Shaping a minibinder against an RNA polymerase sigma-70 region 4 domain-containing protein

The surface this binder covers is mostly helical, with aromatic and aliphatic side chains set among charged ones. It belongs to an RNA polymerase sigma-70 region 4 domain-containing protein, which the 63-residue binder meets with two helices. The structures and binding effects described here, however plausible, are computed rather than measured.

Target sequence: MAMVWGQGELFAIASKEEIQQTEFYLGKYKSMTLFMTDFENYEREMKQVAIDGEVARRIDQEDLHADKTANAVILIEKQKWVYNQYRKYKLMIDRAHSQILDDDAKEAIDIRFIKGYSRKETIMFMRRGVAHSTVDRRIDDGIVSIANTLKLSGFFEEISEKF

Starting binder: MTEEQREFFREIAEAVENLAEEAEDPSLSPEERERARALKEYLARNGLRALTFFEDLDKLLNQ

A model of the two together, with the target as the first chain:
Amino acid sequence: MAMVWGQGELFAIASKEEIQQTEFYLGKYKSMTLFMTDFENYEREMKQVAIDGEVARRIDQEDLHADKTANAVILIEKQKWVYNQYRKYKLMIDRAHSQILDDDAKEAIDIRFIKGYSRKETIMFMRRGVAHSTVDRRIDDGIVSIANTLKLSGFFEEISEKF
Amino acid sequence: MTEEQREFFREIAEAVENLAEEAEDPSLSPEERERARALKEYLARNGLRALTFFEDLDKLLNQ
Repeated sequence: MAMVWGQGELFAIASKEEIQQTEFYLGKYKSMTLFMTDFENYEREMKQVAIDGEVARRIDQEDLHADKTANAVILIEKQKWVYNQYRKYKLMIDRAHSQILDDDAKEAIDIRFIKGYSRKETIMFMRRGVAHSTVDRRIDDGIVSIANTLKLSGFFEEISEKF
Repeated sequence: MTEEQREFFREIAEAVENLAEEAEDPSLSPEERERARALKEYLARNGLRALTFFEDLDKLLNQ
């Protein structure tokens, strides 16, 4: 919990552990997006499969095949809690990214994590004449900025209570 | 990850195996086999992504 000092302002500064967690969520950002896209496509497609399974019921093998198909559909629909968790993480990352004040850091995070390019690709896409260590610093500054924003929003406390 | 969440992913693994068998079962119609294959592919793909995410998160939070 952050405390106030005599200069009139005390910020909760993300701990080393909170910065590591932030980097973890950023590193998973693209896979979370892919999961969400697949789940959204599933909802459109699998509603038709469930309707077909309901209509095609037959006594001879109905319990064996209908149970397996119905169980799979139920399990896929139960993945909604994963989708909702990913949507929350993605929203918090998107908001924190938009709040990065250093434009160079914001760009580095966008390329490296939001678009999901490798470190080498990020260096290639950043402005010519920038040293590799400068790109690394911009990424690190962006991660810290996002971690501080997440901490101030209560993100880490909320996650700890759910786990 | 909770024990209920671990059991959920275990159920996904079993369902993927059962659907893989149905996808190759010659006693089923081609339509039934294709449906099993589609469900298997989706469930395995997204289930593995989710499991990997939460396992990696558990490791991070417990270190």

Each round makes substitutions in the working design, the best binder so far, and is judged against it.

What does F54L/D56Y do? Binder Phe54 rests on target Trp81, Val82 and Phe163, while Asp56 touches Phe24 and forms a salt bridge with Lys28. Predicted affinity is far lower. The model cannot place this binder reliably; losing an aromatic ring, a charge pair or both may be responsible.

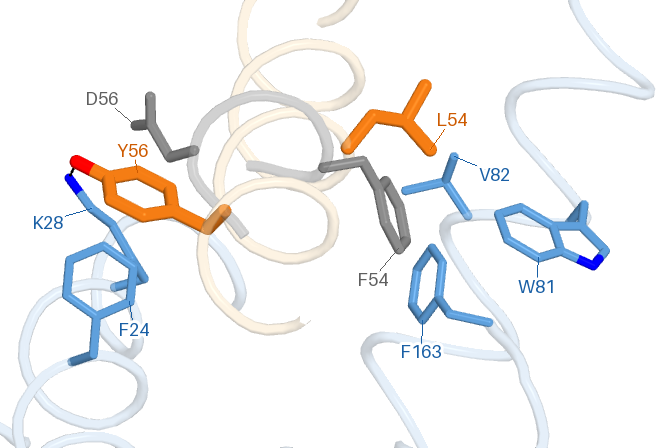
F54L/D56Y near target Phe24, Lys28, Trp81, Val82 and Phe163, with old side chains gray, new ones orange and target residues blue. Each close-up shows one of several predicted models, with close polar atoms joined by dashes; the description keeps to bonds found in a majority of the models.

How does E11W/R35I fare? Binder Glu11 grazes target Leu75, and Arg35 skims Val49, Gly53 and Thr69. The variant is a poorer predicted binder. Trp11 lies against Leu75 and Lys78, and Ile35 just reaches Val55. Salt bridges to target Lys68 and Lys28 disappear, which may outweigh the added packing.

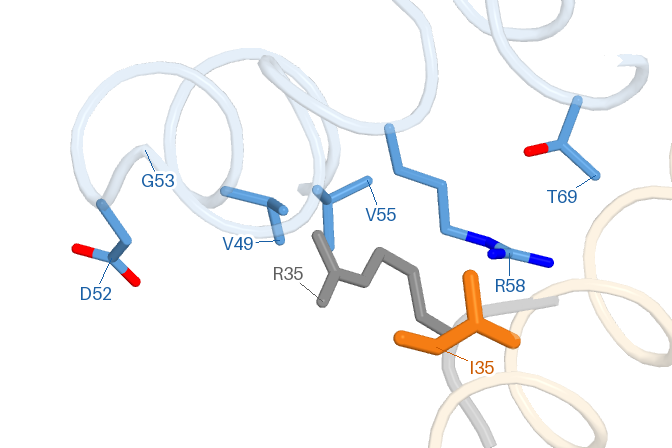
R35I with target Val49, Gly53, Val55 and Thr69.

What about E22N/F53Y? Binder Glu22 pairs with target Lys68, and Phe53 sits among Phe24, Tyr25, Lys28, Met32, Tyr86 and Tyr89. By the model, this design is much less likely to bind. No trustworthy complex emerges. The pocket may have no room for a hydroxyl, though the change at 22 could also be the cause.

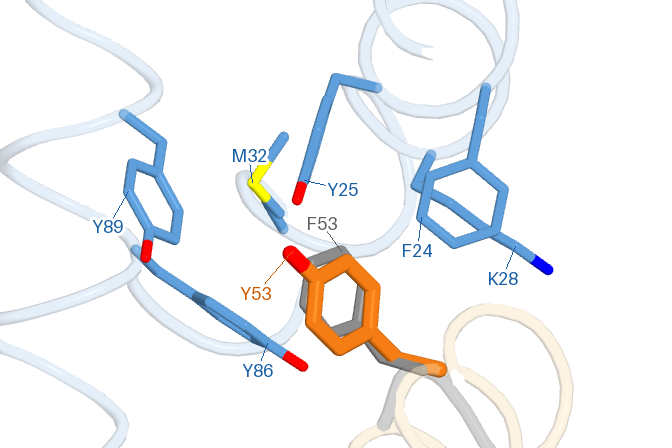
F53Y among target Phe24, Tyr25, Lys28, Met32, Tyr86 and Tyr89.

What follows from N46L? Binder Asn46 leans only on target Phe35. The substitution is expected to help and enters the working design. Leu46 spans Phe35, Asp38 and Phe39, and probably suits the two rings better than a polar amide does.

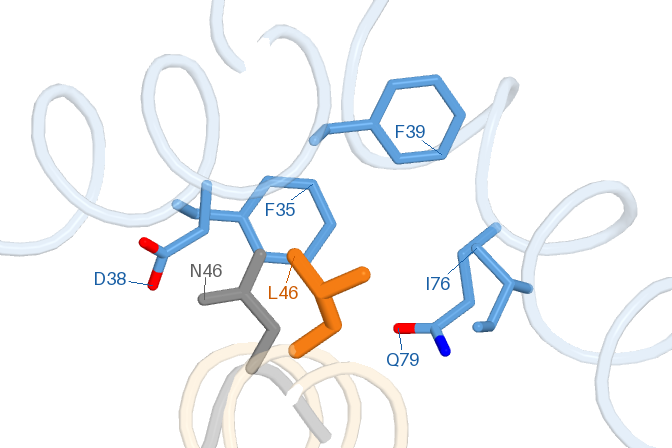
N46L beside target Phe35, Asp38 and Phe39.

How does E11D/E21A compare? These binder glutamates only brush target Leu75 and Lys68, respectively. The pair is predicted to be neutral and is not kept. Asp11 still grazes Leu75 and Ala21 has no lasting contact, as fits positions on the rim.

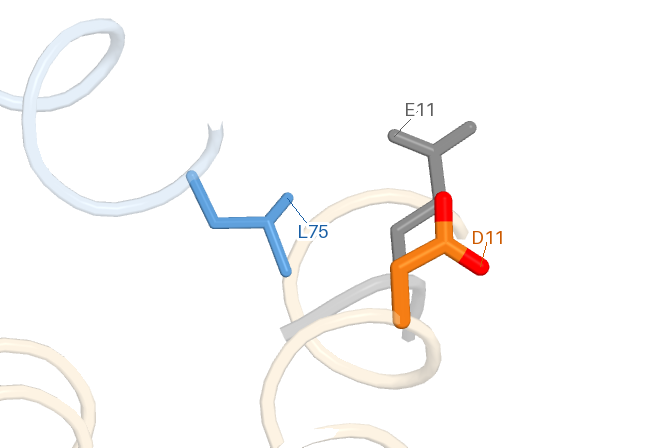
E11D next to target Leu75.

What comes of E22M/F54Y? Binder Glu22 now lies along target His65 and Lys68, and Phe54 against Trp81, Val82 and Phe163. The result is a better predicted binder and becomes the working design. Met22 keeps both neighbors, while Tyr54 stays on Trp81 and Val82 and hydrogen-bonds to Gln85. Preserving the ring while adding a polar partner may help, but neither substitution is tested alone.

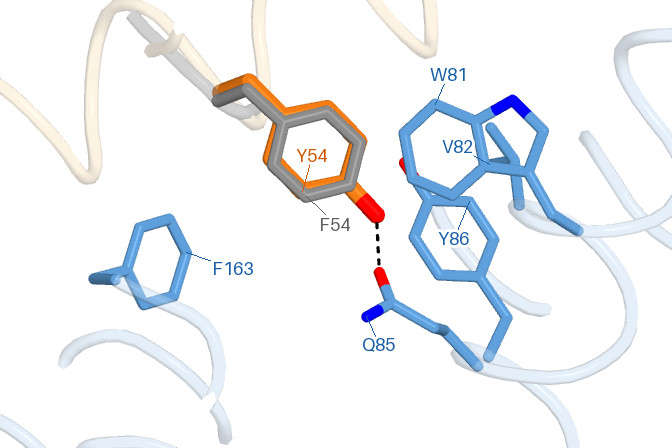
F54Y with target Trp81, Val82, Gln85 and Phe163.

What is the effect of E17A? Binder Glu17 makes no consistent contact with the target. Predicted affinity is about the same, so the working design stands. Alanine makes none either, suggesting that this position contributes little.

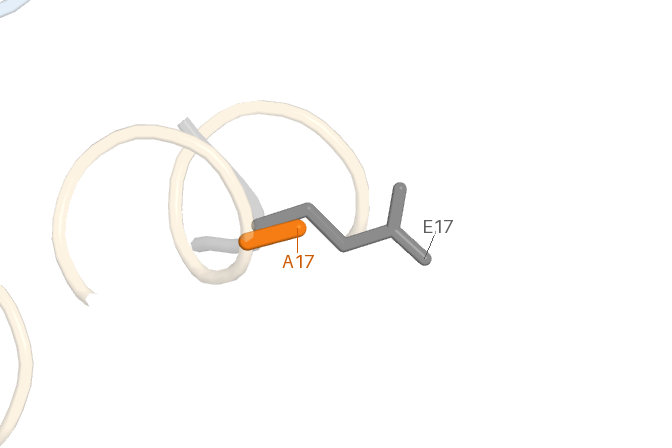
E17A, with no target residue close enough to draw.

Where does L28F/R45K lead? Binder Leu28, in the loop, rests on target His65, and Arg45 forms a salt bridge with Asp38. The changes are expected to make little difference and are set aside. Phe28 hardly reaches His65, while Lys45 preserves the bridge, so either positive side chain seems to serve.

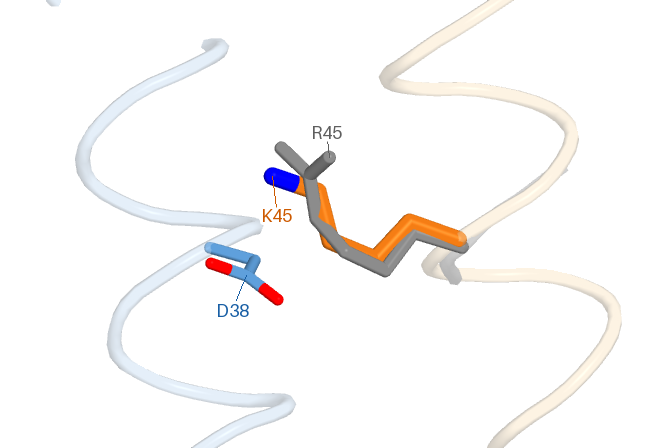
R45K facing target Asp38.

What happens with N18W/F53M? Binder Asn18 touches target Lys68, and Phe53 occupies the pocket around Tyr25 and Tyr86. The design is about as likely to bind, by the model, and is not adopted. Trp18 stays on Lys68, and Met53 retains every pocket neighbor except Tyr89. A flexible nonpolar chain can apparently stand in for the ring.

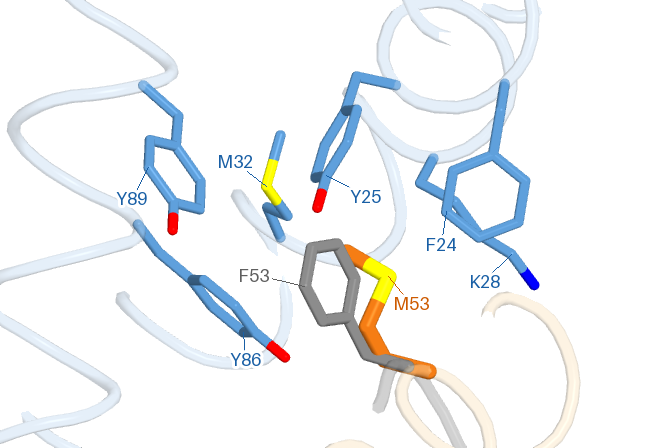
F53M amid target Phe24, Tyr25, Lys28, Met32, Tyr86 and Tyr89.

How does I12H/A38N turn out? Binder Ile12 sits against target Leu75 and Gln79, and Ala38 against Met46. The pair is predicted to be strongly deleterious. His12 keeps only Leu75, Asn38 finds no stable partner, and binder Phe8 slips off Leu75 and Gln79. Polar groups may fit these greasy contacts poorly, though the two effects cannot be separated.

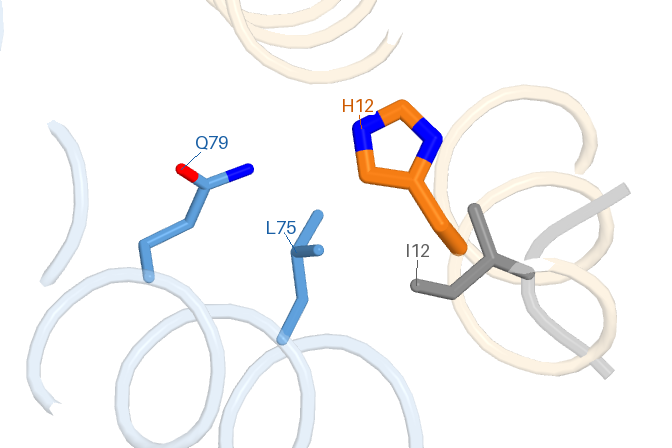
I12H beside target Leu75 and Gln79.

What does Y42A bring? Binder Tyr42 contacts the target's Asn41, Tyr42 and Met46 and hydrogen-bonds to Glu45. Predicted affinity is lower. Ala42 merely grazes Ile76, and the bridge from binder Arg45 to target Asp38 is lost. The tyrosine probably both covers this surface and steadies its neighbors.

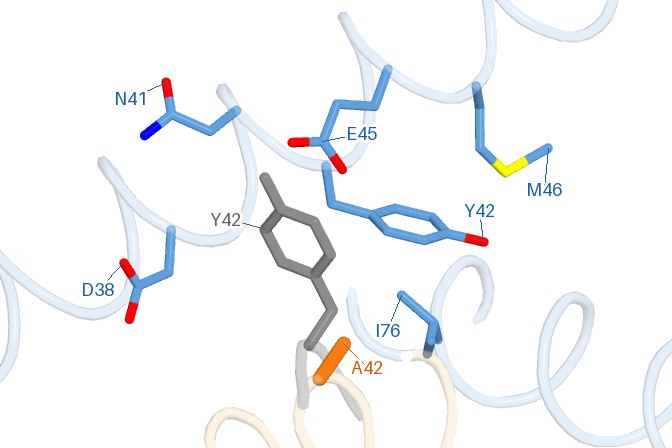
Y42A with target Asn41, Tyr42, Glu45, Met46 and Ile76.

And E31A/A38F? Binder Glu31 has no regular target partner, while Ala38 touches target Met46. The pair is predicted to be beneficial and is carried forward. Ala31 remains out of contact, but Phe38 reaches target Tyr42, Glu45 and Met46. That broader packing is the likelier explanation, although a contribution from Ala31 cannot be excluded.

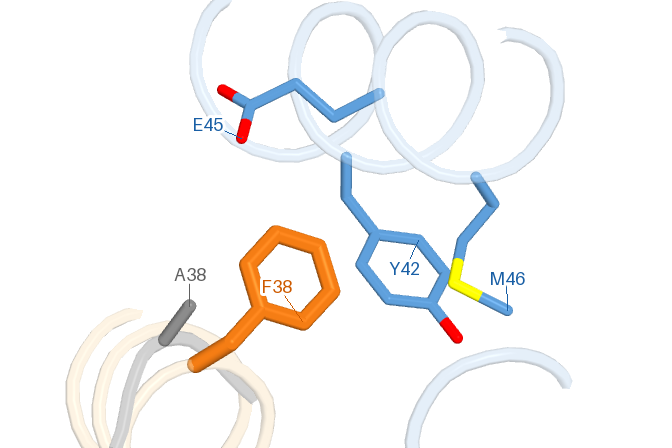
A38F against target Tyr42, Glu45 and Met46.

How does the model treat Y42G/L46Q? Binder Tyr42 lies on the target's Asn41, Tyr42 and Glu45, and Leu46 on Phe35, Asp38 and Phe39. This is a far poorer predicted binder. Gly42 scarcely meets Met46, while Gln46 keeps both rings and hydrogen-bonds to Asp38. Losing the tyrosine again is a likely cause, and glycine may also loosen the helix.

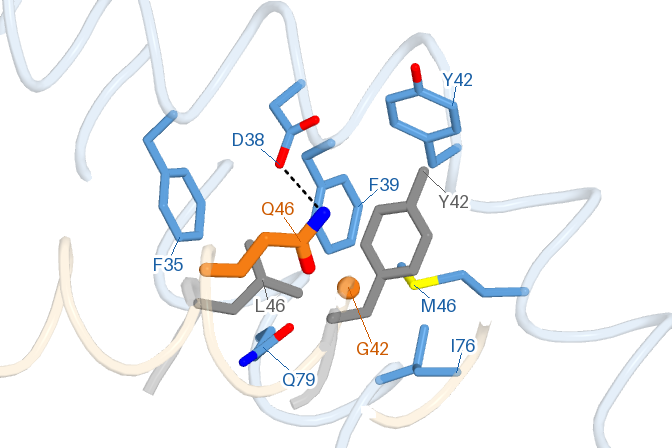
Y42G/L46Q near target Phe35, Asp38, Phe39, Tyr42 and Met46.

What results from L19T/F53M? Binder Leu19 rests on target Ala72, and Phe53 fills its largely aromatic pocket. Predicted affinity hardly moves, and the working design stays. Thr19 only skims Ala72, and Met53 again misses just Tyr89, supporting the idea that the pocket accepts methionine.

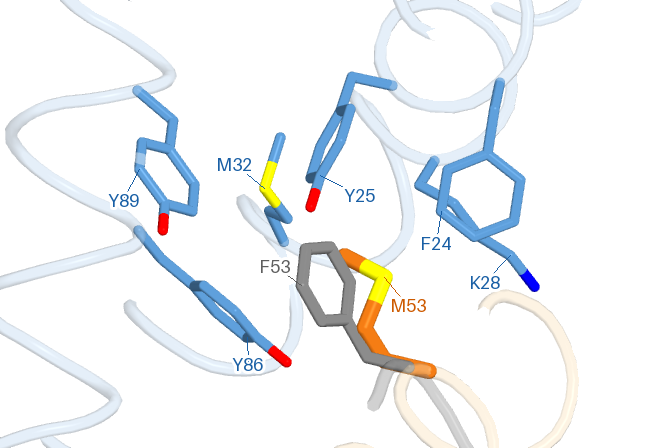
F53M within target Phe24, Tyr25, Lys28, Met32, Tyr86 and Tyr89.

What does L28T/L46S change? Binder Leu28 touches target His65, and Leu46 covers Phe35, Asp38 and Phe39. The pair is predicted to be neutral and is dropped. Thr28 hydrogen-bonds to His65, while Ser46 keeps Phe35 and hydrogen-bonds to Gln79. These bonds may offset the lost packing, so leucine is not the only option at 46.

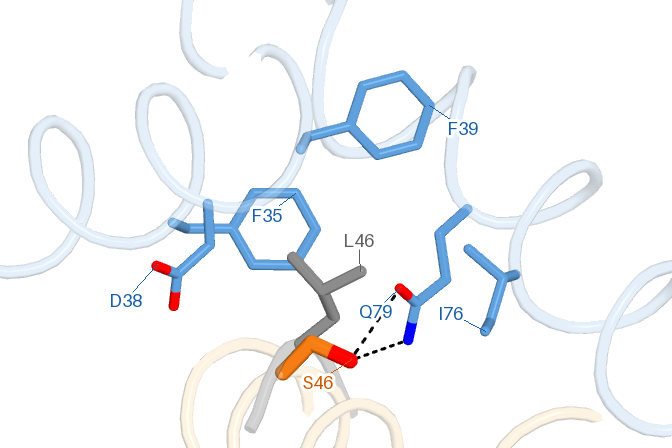
L46S with target Phe35, Asp38, Phe39 and Gln79.

How does E11A perform? Binder Glu11 now lies against target Leu75. The substitution is expected neither to help nor to hurt, and is not retained. Ala11 barely reaches Leu75, so that contact seems dispensable.

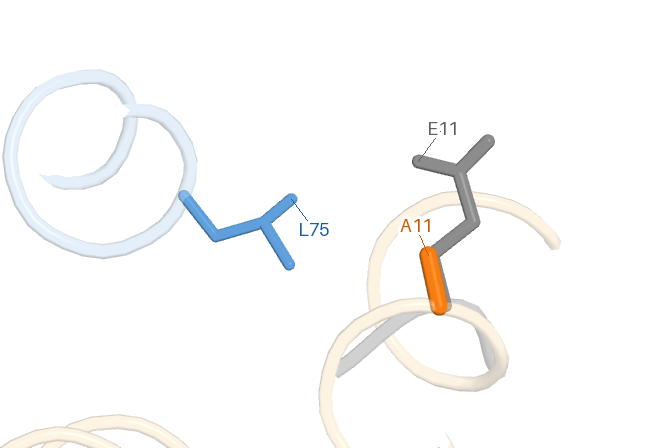
E11A near target Leu75.

What does F38Y/L57Q yield? Binder Phe38 covers target Tyr42, Glu45 and Met46, and Leu57 touches Phe24 and Phe163. Predicted affinity is similar, leaving the working design in place. Tyr38 stays on target Tyr42 and hydrogen-bonds to Glu45; Gln57 meets Phe24 and Tyr25, hydrogen-bonding to the latter. Polar bonds plausibly compensate for lost nonpolar contacts.

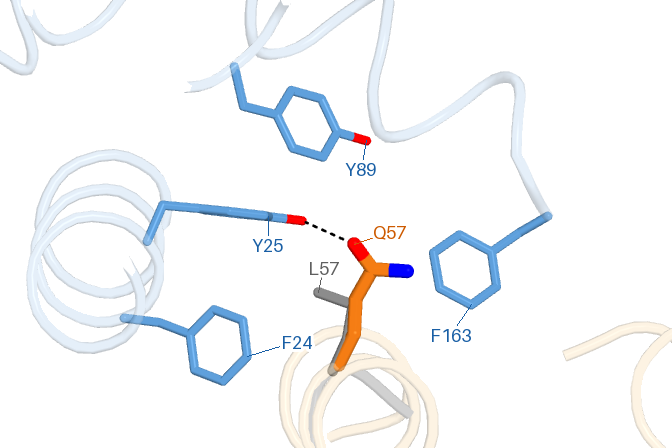
L57Q with target Phe24, Tyr25 and Phe163.

The best design overall carries E22M/E31A/A38F/N46L/F54Y. It is a far better predicted binder than the start, and its interface is modelled with confidence.

Final binder: MTEEQREFFREIAEAVENLAEMAEDPSLSPAERERARFLKEYLARLGLRALTFYEDLDKLLNQ

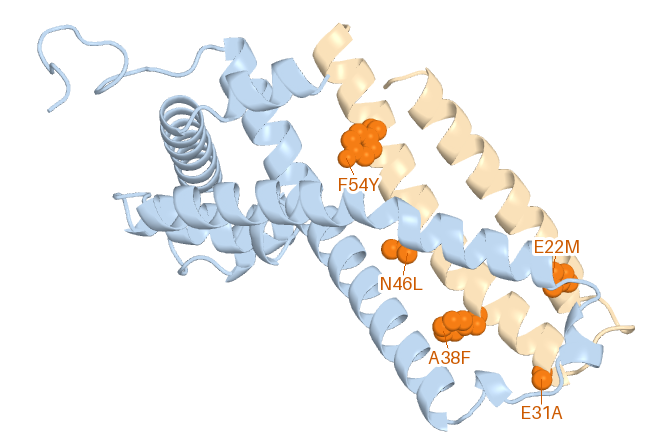
The final complex, with the target pale blue, the binder pale orange and substituted side chains as orange spheres.

For this target, the predictions favor large side chains along the binder's second helix. The clearest single-substitution evidence supports tyrosine at 42, by target Tyr42 and Glu45, and leucine at 46, against Phe35 and Phe39, although serine there is tolerated alongside Thr28. Paired substitutions point to an aromatic ring at 38, phenylalanine or methionine at 53 in the pocket around Tyr25 and Tyr86, and tyrosine at 54 between Trp81 and Gln85.

Around that core, the favored design has a positive charge at 45 for target Asp38, aspartate at 56 for Lys28, isoleucine at 12 on Leu75, and methionine at 22 along His65 and Lys68. Binder positions 17, 21 and 28 appear forgiving, and 11 accepts smaller residues. The predictions argue against stripping the side chain at 42, and against F54L/D56Y, E22N/F53Y, I12H/A38N and E11W/R35I, where it remains unclear which partner does the harm.